# Mutating a minibinder against an LXG domain-containing protein

The target was an LXG domain-containing protein from Eubacteriales.

Target sequence: MAESSLKIDDDYCKEVAEYFSKQGGYLDEYVKQYITILQGIKKDAIKGGDVAKALDAYIQYAKKLENQIGNISANAQQQAKNFIKAVDDADQYLF

Starting binder: MSNIFNQLKIFQLLIKALPIVLRKIKRLRKKADDDDDDEEIAEIIFKILKKLDKLFEWALNNWDNISPEDMKKKIDELLKDLE

The predicted pose of the binder on its target:
């Protein structure tokens, strides 16, 4: 079998980054729903004590997951930008 | 990087699993409101919350090294315990 060719261009990188952002948004909405449920349970529970502390911890980790989803989506966008730049730099040196 | 596609797969696994868990919690909360036996139902709810929190803690602590297979295994364990 001869050479395989891989077609990669700016549009492909943008599509991957956009798809990542869309998936991140869907997941973020479910995590927000979870946080809302936790806050509702905390409001209805006996205030103070070990139960309230556990619910606060659960809310904290859910919020950290939201932040991580955002960081991963931003990293995917940056990787697309870095790939485009590396291709452009290589073209600069080929002539 | 090759791990970006693994992270996307992990997002997809969580997107499929999380609504299932949330629906279970919502149904149990409604049952607790309707039944005299709300203390027993509350214990079940808190077990689910703790398991989901442990999944999130594990994912956050290991995010850079999680394979989709590792995440699927953890999700399958979580969902089996809901039944």
């Amino acid at each position: 079998m001869a050479e395989s060719s891989l077609k990669i261009d700016d549009d492909y990188c943008k599509e991957v980054a956009e798809y990542f952002s869309k998936q991140g948004g869907y997941l973020d909405e479910y995590v927000k729903q979870y946080i809302t449920i936790l806050q509702g349970i905390k409001k209805d529970a006996i205030k103070g004590g070990d139960v309230a502390k556990a619910l606060d911890a659960y809310i904290q980790y859910a919020k950290k997951l939201e932040n991580q989803i955002g960081n991963i989506s931003a990293n995917a966008q940056q990787q697309a930008k870095n790939f485009i730049k590396a291709v452009d730099d290589a073209d600069q040196y080929l002539f | 990087m090759s791990n970006i596609f693994n992270q996307l797969k992990i997002f997809q696994l969580l997107i499929k699993a999380l609504p299932i868990v949330l629906r279970k919690i919502k149904r149990l909360r409604k049952k607790a409101d309707d039944d005299d036996d709300d203390e027993e139902i509350a214990e079940i709810i808190f077990k689910i919350l703790k398991k989901l929190d442990k999944l999130f803690e594990w994912a956050l602590n290991n995010w850079d090294n999680i394979s989709p297979e590792d995440m699927k295994k953890k999700i399958d364990e979580l969902l089996k315990d809901l039944e």

All structures and outcomes here were computed rather than measured, so every statement about binding is a prediction.

## Design 1

Introducing Ile4Thr, Phe11Met and Leu22Glu into the binder sharply lowered its predicted affinity. All three sat on helix 1, where Ile4 had touched target Phe20, Ala76 and Gln79, Phe11 had lain among Phe20, Gln23, Gly24, Leu27, Ile69 and Ile72, and Leu22 had met Tyr30, Tyr34 and Ile37. The variant could not be placed reliably, but losing a ring and adding polar groups probably suited this greasy surface poorly.

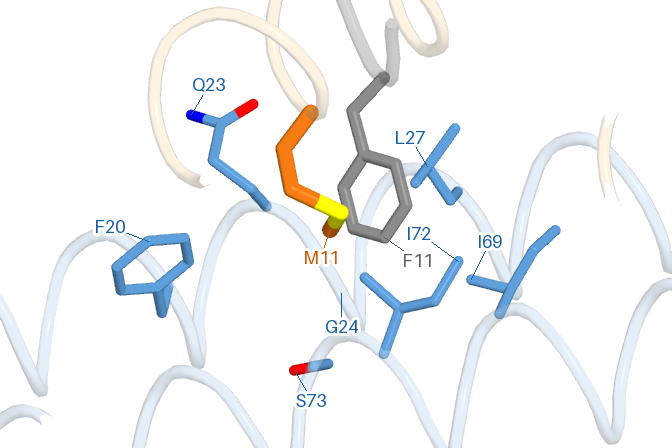
Phe11Met near target Phe20, Leu27 and Ile72, with the old side chain gray, the new one orange and target residues blue. Throughout, dashed lines are the polar contacts of just the one model drawn; the text goes by what most predictions agree on, which may be fewer bonds.

## Design 2

The predicted effect of Phe46Leu, Phe56Leu and Leu60Ala was much weaker binding. On binder helix 2, Phe46 had covered target Val51 and Leu55, Phe56 had met Tyr34, Ala62 and Leu65, and Leu60 had reached Tyr61, Lys64, Leu65 and Gln68. No trustworthy binding mode emerged. Each replacement was smaller, which suggested lost hydrophobic packing.

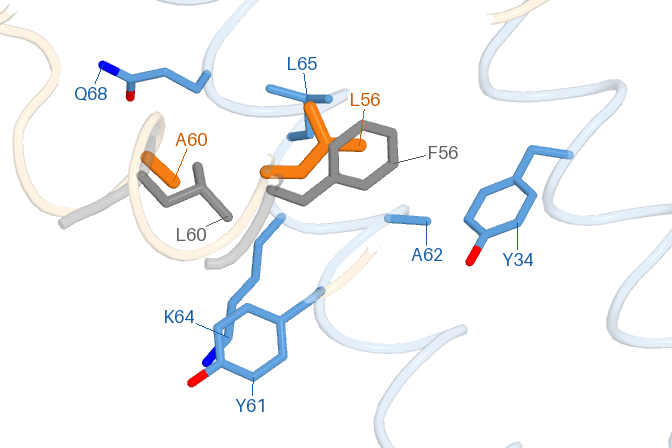
Phe56Leu and Leu60Ala overlaid on the earlier design's pose, near target Tyr34, Tyr61 and Leu65.

## Design 3

Against the target, the Phe5Met, Phe11Leu and Leu18Ile variant was predicted to perform far worse than the parent sequence. Binder position 5 made no lasting contact either way. Leu11 only grazed target Leu27, Ile69 and Ile72, and Ile18 only brushed Leu27 and Tyr30, whereas Leu18 had rested firmly on Tyr30 and Val31. Hydrophobicity apparently was not enough without the matching shape.

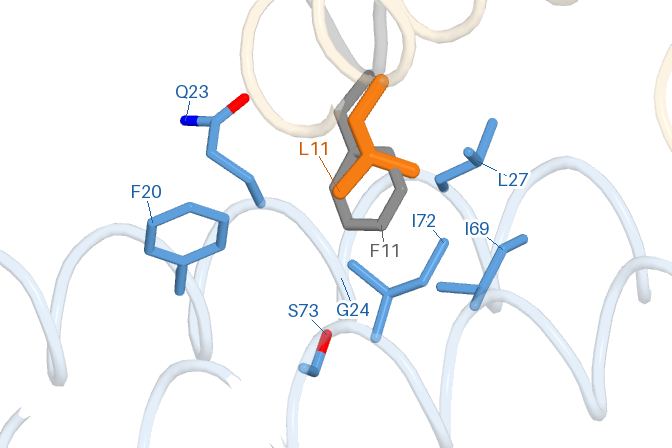
Phe11Leu beside target Leu27, Ile69 and Ile72.

## Design 4

Introducing Ile4Ala, Arg29Ile and Leu52Val greatly reduced the modeled affinity. The variant's placement was uncertain, leaving only the old contacts as a guide. Alanine offered less surface to target Phe20, and valine had less reach toward target Tyr34. Isoleucine could not replace the salt bridge from binder Arg29 to target Asp44.

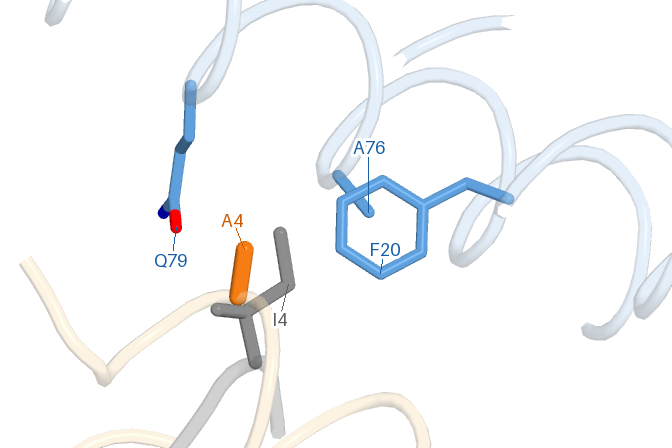
Ile4Ala near target Phe20, Ala76 and Gln79.

## Design 5

With Pro19Val, Glu57Ala and Leu60Ile, binding was expected to get much weaker. Yet each new residue kept its target partners: Tyr30 for Val19, Tyr61 for Ala57, and Tyr61, Lys64, Leu65 and Gln68 for Ile60. Elsewhere, binder Ile4 lost target Ala76, Leu22 lost Ile37, and Met1 gained Phe83. These small shifts did not explain so large a drop.

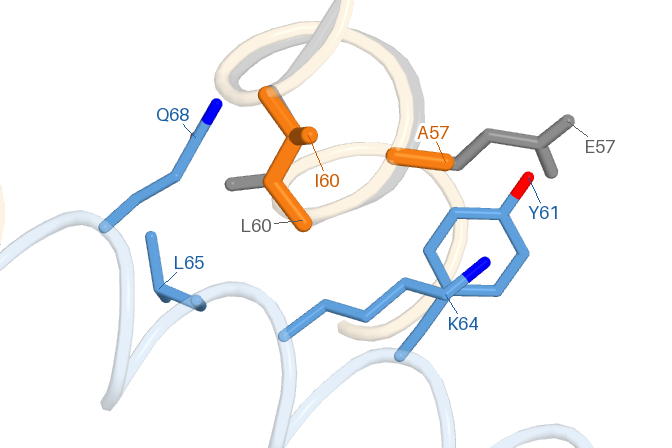
Leu60Ile and Glu57Ala beside target Tyr61, Lys64, Leu65 and Gln68.

## Design 6

The Arg29Lys, Lys50Tyr and Leu60Glu variant fell far below the parent sequence in predicted binding. It had no dependable docked structure. Lysine preserved the positive charge that had paired with target Asp44, and binder Lys50 had hardly touched target Tyr58. A carboxylate replacing the leucine against target Leu65 was a plausible culprit, though it was not tested alone.

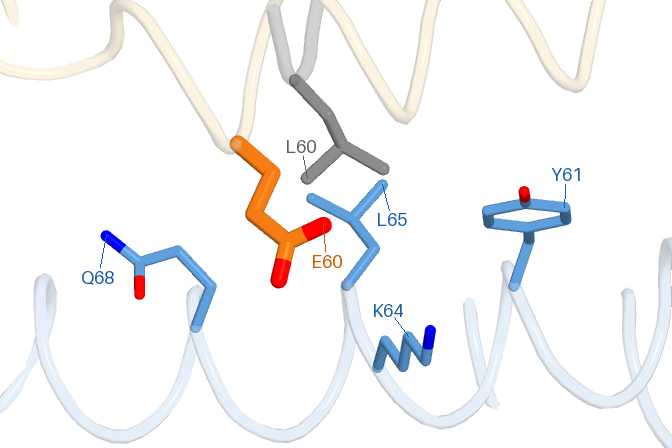
Leu60Glu near target Tyr61, Lys64, Leu65 and Gln68.

## Design 7

Introducing Leu14Val, Leu22Val and Phe46Tyr cut the predicted affinity severely. The modeling settled on no reliable arrangement. The shorter valines may have struggled to reach target Leu27 from position 14, and Tyr30, Tyr34 and Ile37 from position 22. Binder Tyr46 also added a hydroxyl where the ring had faced nonpolar target Val51 and Leu55.

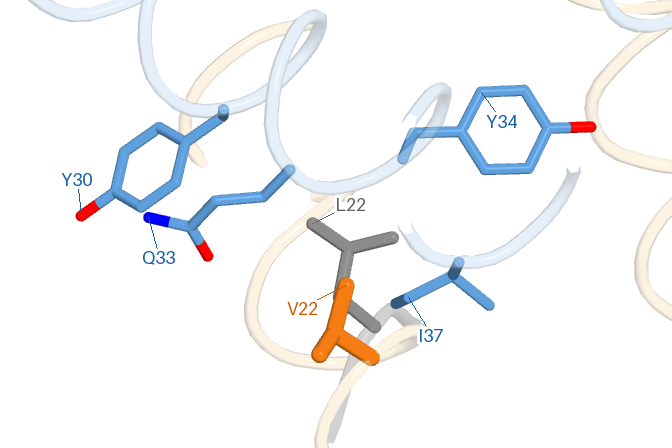
Leu22Val superimposed on the earlier design's pose, near target Tyr30, Tyr34 and Ile37.

## Design 8

The predicted effect of Ile4Met, Gln12Glu and Asp53Asn was stronger binding, and this variant became the parent sequence. Binder Met4 kept target Phe20 and Ala76 but let go of Gln79. Glu12 preserved the hydrogen bond to target Tyr19, and Asn53 still leaned on target Tyr58.

The nearly unchanged contacts left the gain unexplained. Glutamate may have accepted the hydrogen bond more strongly, or neutral asparagine may have been easier to bury than aspartate.

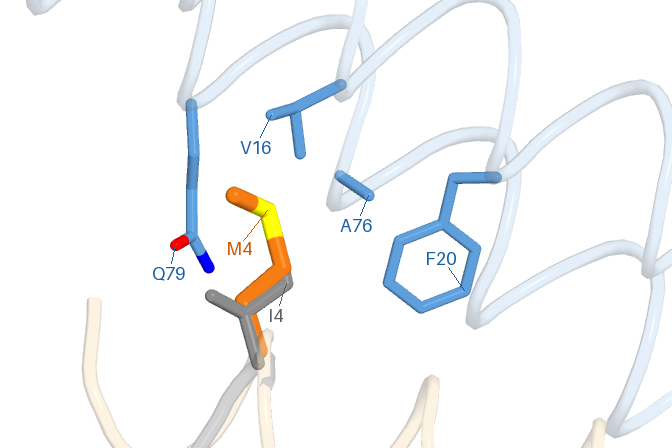
Ile4Met beside target Phe20, Ala76 and Gln79.

## Design 9

The Phe11Tyr, Leu49Glu and Phe56Val variant was predicted to perform far worse than the new parent sequence. Its position on the target was unresolved. Tyrosine added a hydroxyl to the closely surrounded binder ring at position 11, and glutamate put a charge where Leu49 had met target Leu38 and Tyr58. Valine removed the ring facing target Tyr34 and Leu65. Any of these could have hurt.

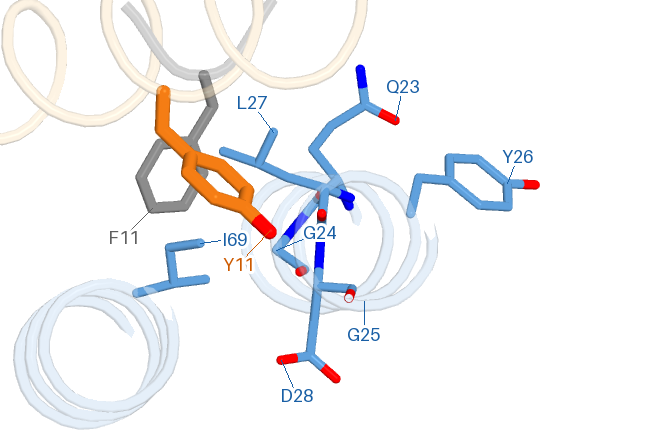
Phe11Tyr laid onto the earlier design's pose, near target Gln23, Gly24 and Leu27.

## Design 10

Introducing Ile15Asn, Leu22Ile and Ile25Leu raised the predicted affinity, and all three were carried forward in the parent sequence. Binder Ile15 had simply packed against target Gln23, Tyr26 and Leu27. Asn15 hydrogen-bonded to the Gln23 side chain and the backbone of Gln23 and Leu27, while touching Tyr26, Leu27 and Tyr30.

Binder Ile22 kept target Ile37 and traded Tyr34 for Tyr30. Leu25 settled against target Tyr34 and Leu38, whereas Ile25 had only skimmed Ile37. Binder Gln7 also gained a hydrogen bond to target Gln79. The new polar bonds and fuller packing could both have contributed.

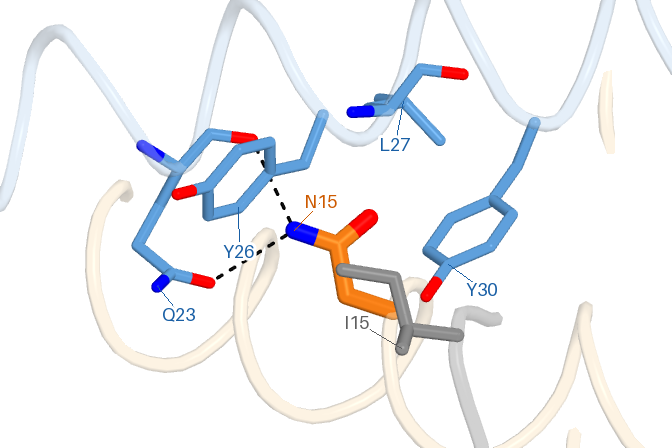
Ile15Asn among target Gln23, Tyr26, Leu27 and Tyr30.

## Design 11

With Phe11Ile, Phe56Leu and Trp63Phe, the expected result was weaker binding. Binder Ile11 held target Phe20, Gln23 and Leu27 but lost Gly24, Ile72 and Ala76. Leu56 kept target Ile69 and gained Leu65, but gave up Val31 and Tyr34. Phe63, in a binder loop, retained target Ile72. The aliphatic replacements seemed unable to span what the rings had covered.

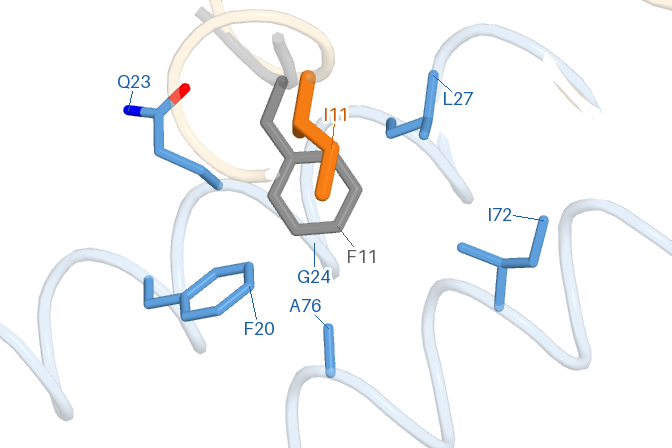
Phe11Ile near target Phe20, Leu27, Ile72 and Ala76.

## Design 12

The Ala42Gly, Leu60Ala and Trp63Phe variant did worse than the parent sequence in predicted binding. Binder Gly42 lost alanine's contact with target loop residue Ile46, and glycine may also have loosened helix 2. Ala60 touched only target Gln68, where leucine had also reached Leu65, Ile69 and Ile72. Phe63 again kept target Ile72, so the lost packing at 42 and 60 was the more visible explanation.

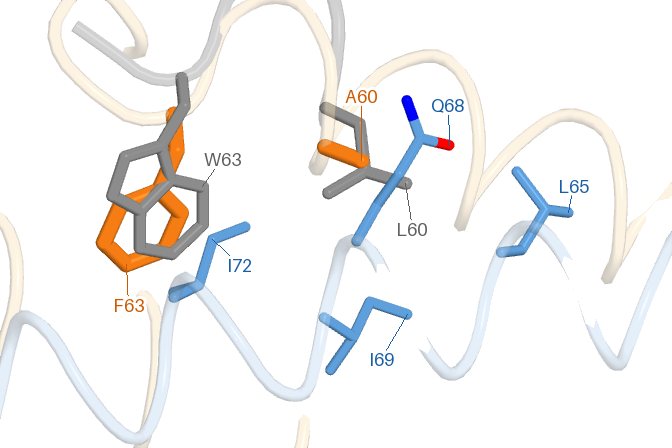
Leu60Ala and Trp63Phe beside target Leu65, Gln68, Ile69 and Ile72.

## Design 13

Introducing Phe11Ile, Arg29Lys and Glu57Asp lowered the modeled affinity steeply. Binder Lys29 maintained the salt bridge to target Asp44, and Asp57 maintained the hydrogen bond to target Tyr61. Ile11, however, reached only target Gln23 and Leu27, making the missing ring the leading suspect.

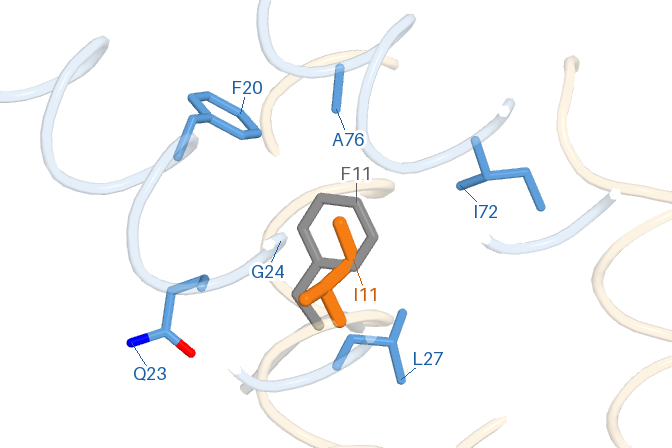
Phe11Ile near target Phe20, Gln23, Leu27 and Ile72.

## Design 14

With Arg29Lys, Leu52Met and Glu57Asp, binding was predicted to get neither stronger nor weaker, so the parent sequence stayed. Binder Lys29 and Asp57 again preserved their polar bonds, and Met52 took over leucine's contact with target Tyr34. Two of these mutations were shared with design 13, which pointed further toward Phe11Ile as the problem there, unless Met52 was compensating here.

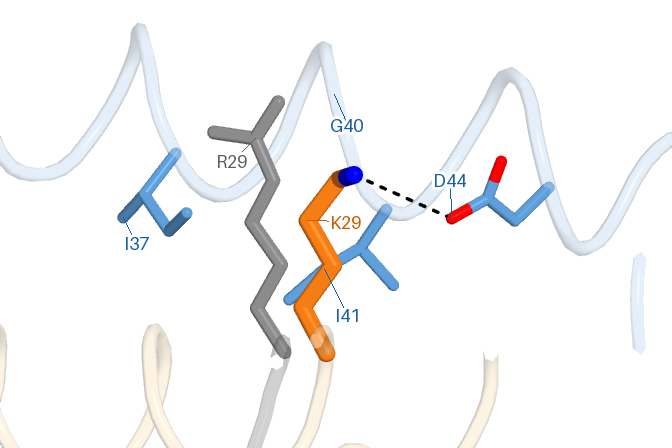
Arg29Lys beside target Gly40, Ile41 and Asp44.

## Design 15

The Met4Ile, Phe11Ser and Leu49Phe variant was predicted to perform far worse than the parent sequence. Binder Ile4 kept target Phe20 and exchanged Phe83 for Asn75 and Ala76, while Ser11 scarcely reached the target. Phe49 added target Ile37, Ile41 and Leu55 to leucine's Tyr34, Leu38 and Tyr58, and the binder shifted position. The extra contacts may have failed to offset the emptied site at 11, or the bulkier ring may itself have displaced the binder.

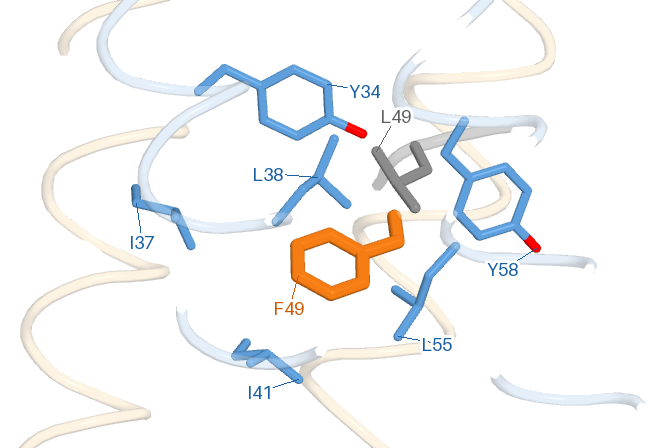
Leu49Phe among target Tyr34, Leu38, Ile41, Leu55 and Tyr58.

## Design 16

Introducing Gln7Thr, Phe11Ile and Pro19Ile reduced the predicted affinity. Binder Thr7 still touched target Phe20 but lost the hydrogen bond to Gln79, presumably being too short. Ile11 again met only target Gln23 and Leu27, while Ile19 kept proline's contact with target Tyr30. The visible losses thus lay at positions 7 and 11.

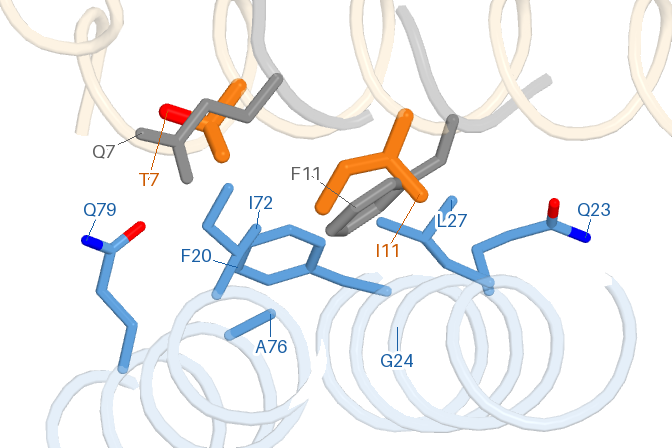
Phe11Ile and Gln7Thr near target Phe20, Gln23, Leu27 and Gln79.

## Design 17

With Phe11Gln, Arg29Asn and Asp38Val, binding was expected to get much weaker. Binder Gln11 hydrogen-bonded to the backbone of target Gly24 but packed only against Leu27. Asn29 lost the salt bridge to target Asp44 and hardly reached Ile41, while Val38 lost a marginal contact with target Ala45. One new hydrogen bond seemed poor compensation for a ring and a charge pair.

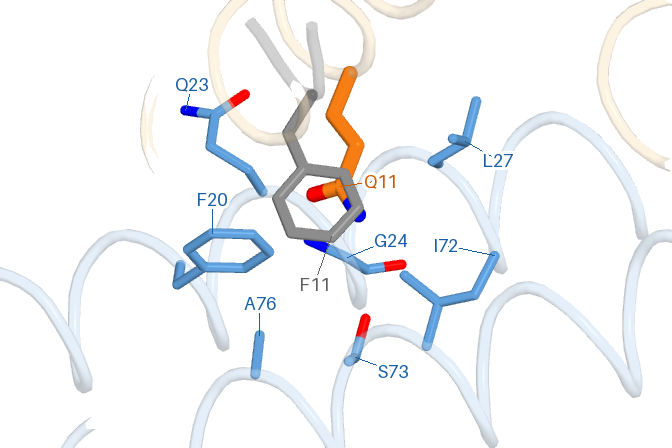
Phe11Gln near target Phe20, Gly24, Leu27 and Ile72.

## The best design and what the target wants

Design 10 was best overall, with predicted binding far better than the start and a confidently modeled interface. It carried Ile4Met, Gln12Glu, Ile15Asn, Leu22Ile, Ile25Leu and Asp53Asn.

Final binder: MSNMFNQLKIFELLNKALPIVIRKLKRLRKKADDDDDDEEIAEIIFKILKKLNKLFEWALNNWDNISPEDMKKKIDELLKDLE

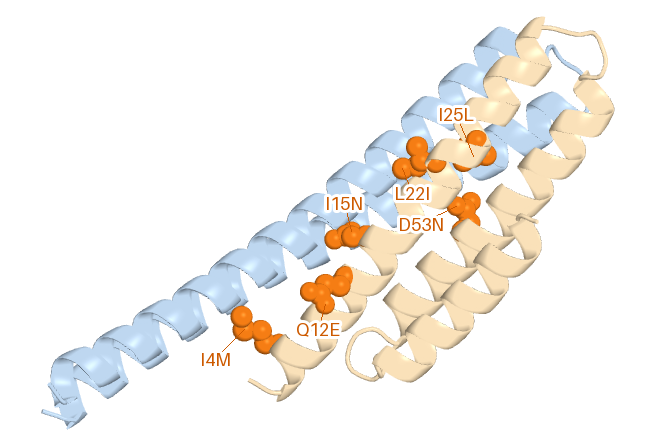
The final complex, with the target pale blue, the binder pale orange and side chains that differ from the start as orange spheres.

Because mutations came in threes, no position was tested alone. Still, the predictions most consistently favored phenylalanine at binder position 11, spanning target Phe20, Leu27, Ile72 and Ala76. Every design that replaced it fared worse, even with tyrosine or leucine.

They also favored substantial hydrophobic side chains along both binder helices. Met4 faced target Phe20, while Ile22 and Leu25 covered Tyr30, Tyr34, Ile37 and Leu38. On helix 2, Phe46 met target Val51 and Leu55, Leu49 met Leu38 and Tyr58, Phe56 met Val31 and Tyr34, and Leu60 met Leu65 and Ile69.

Polar binder residues were favored where they had target partners: Gln7 with Gln79, Glu12 with Tyr19, Asn15 with Gln23 and nearby backbone, and Asn53 with Tyr34 and the Tyr58 backbone. A positive charge at 29 and an acid at 57, in either form tried, suited target Asp44 and Tyr61. The predictions argued against shrinking the hydrophobic anchors, removing that salt bridge, or putting glutamate at binder positions 22, 49 or 60.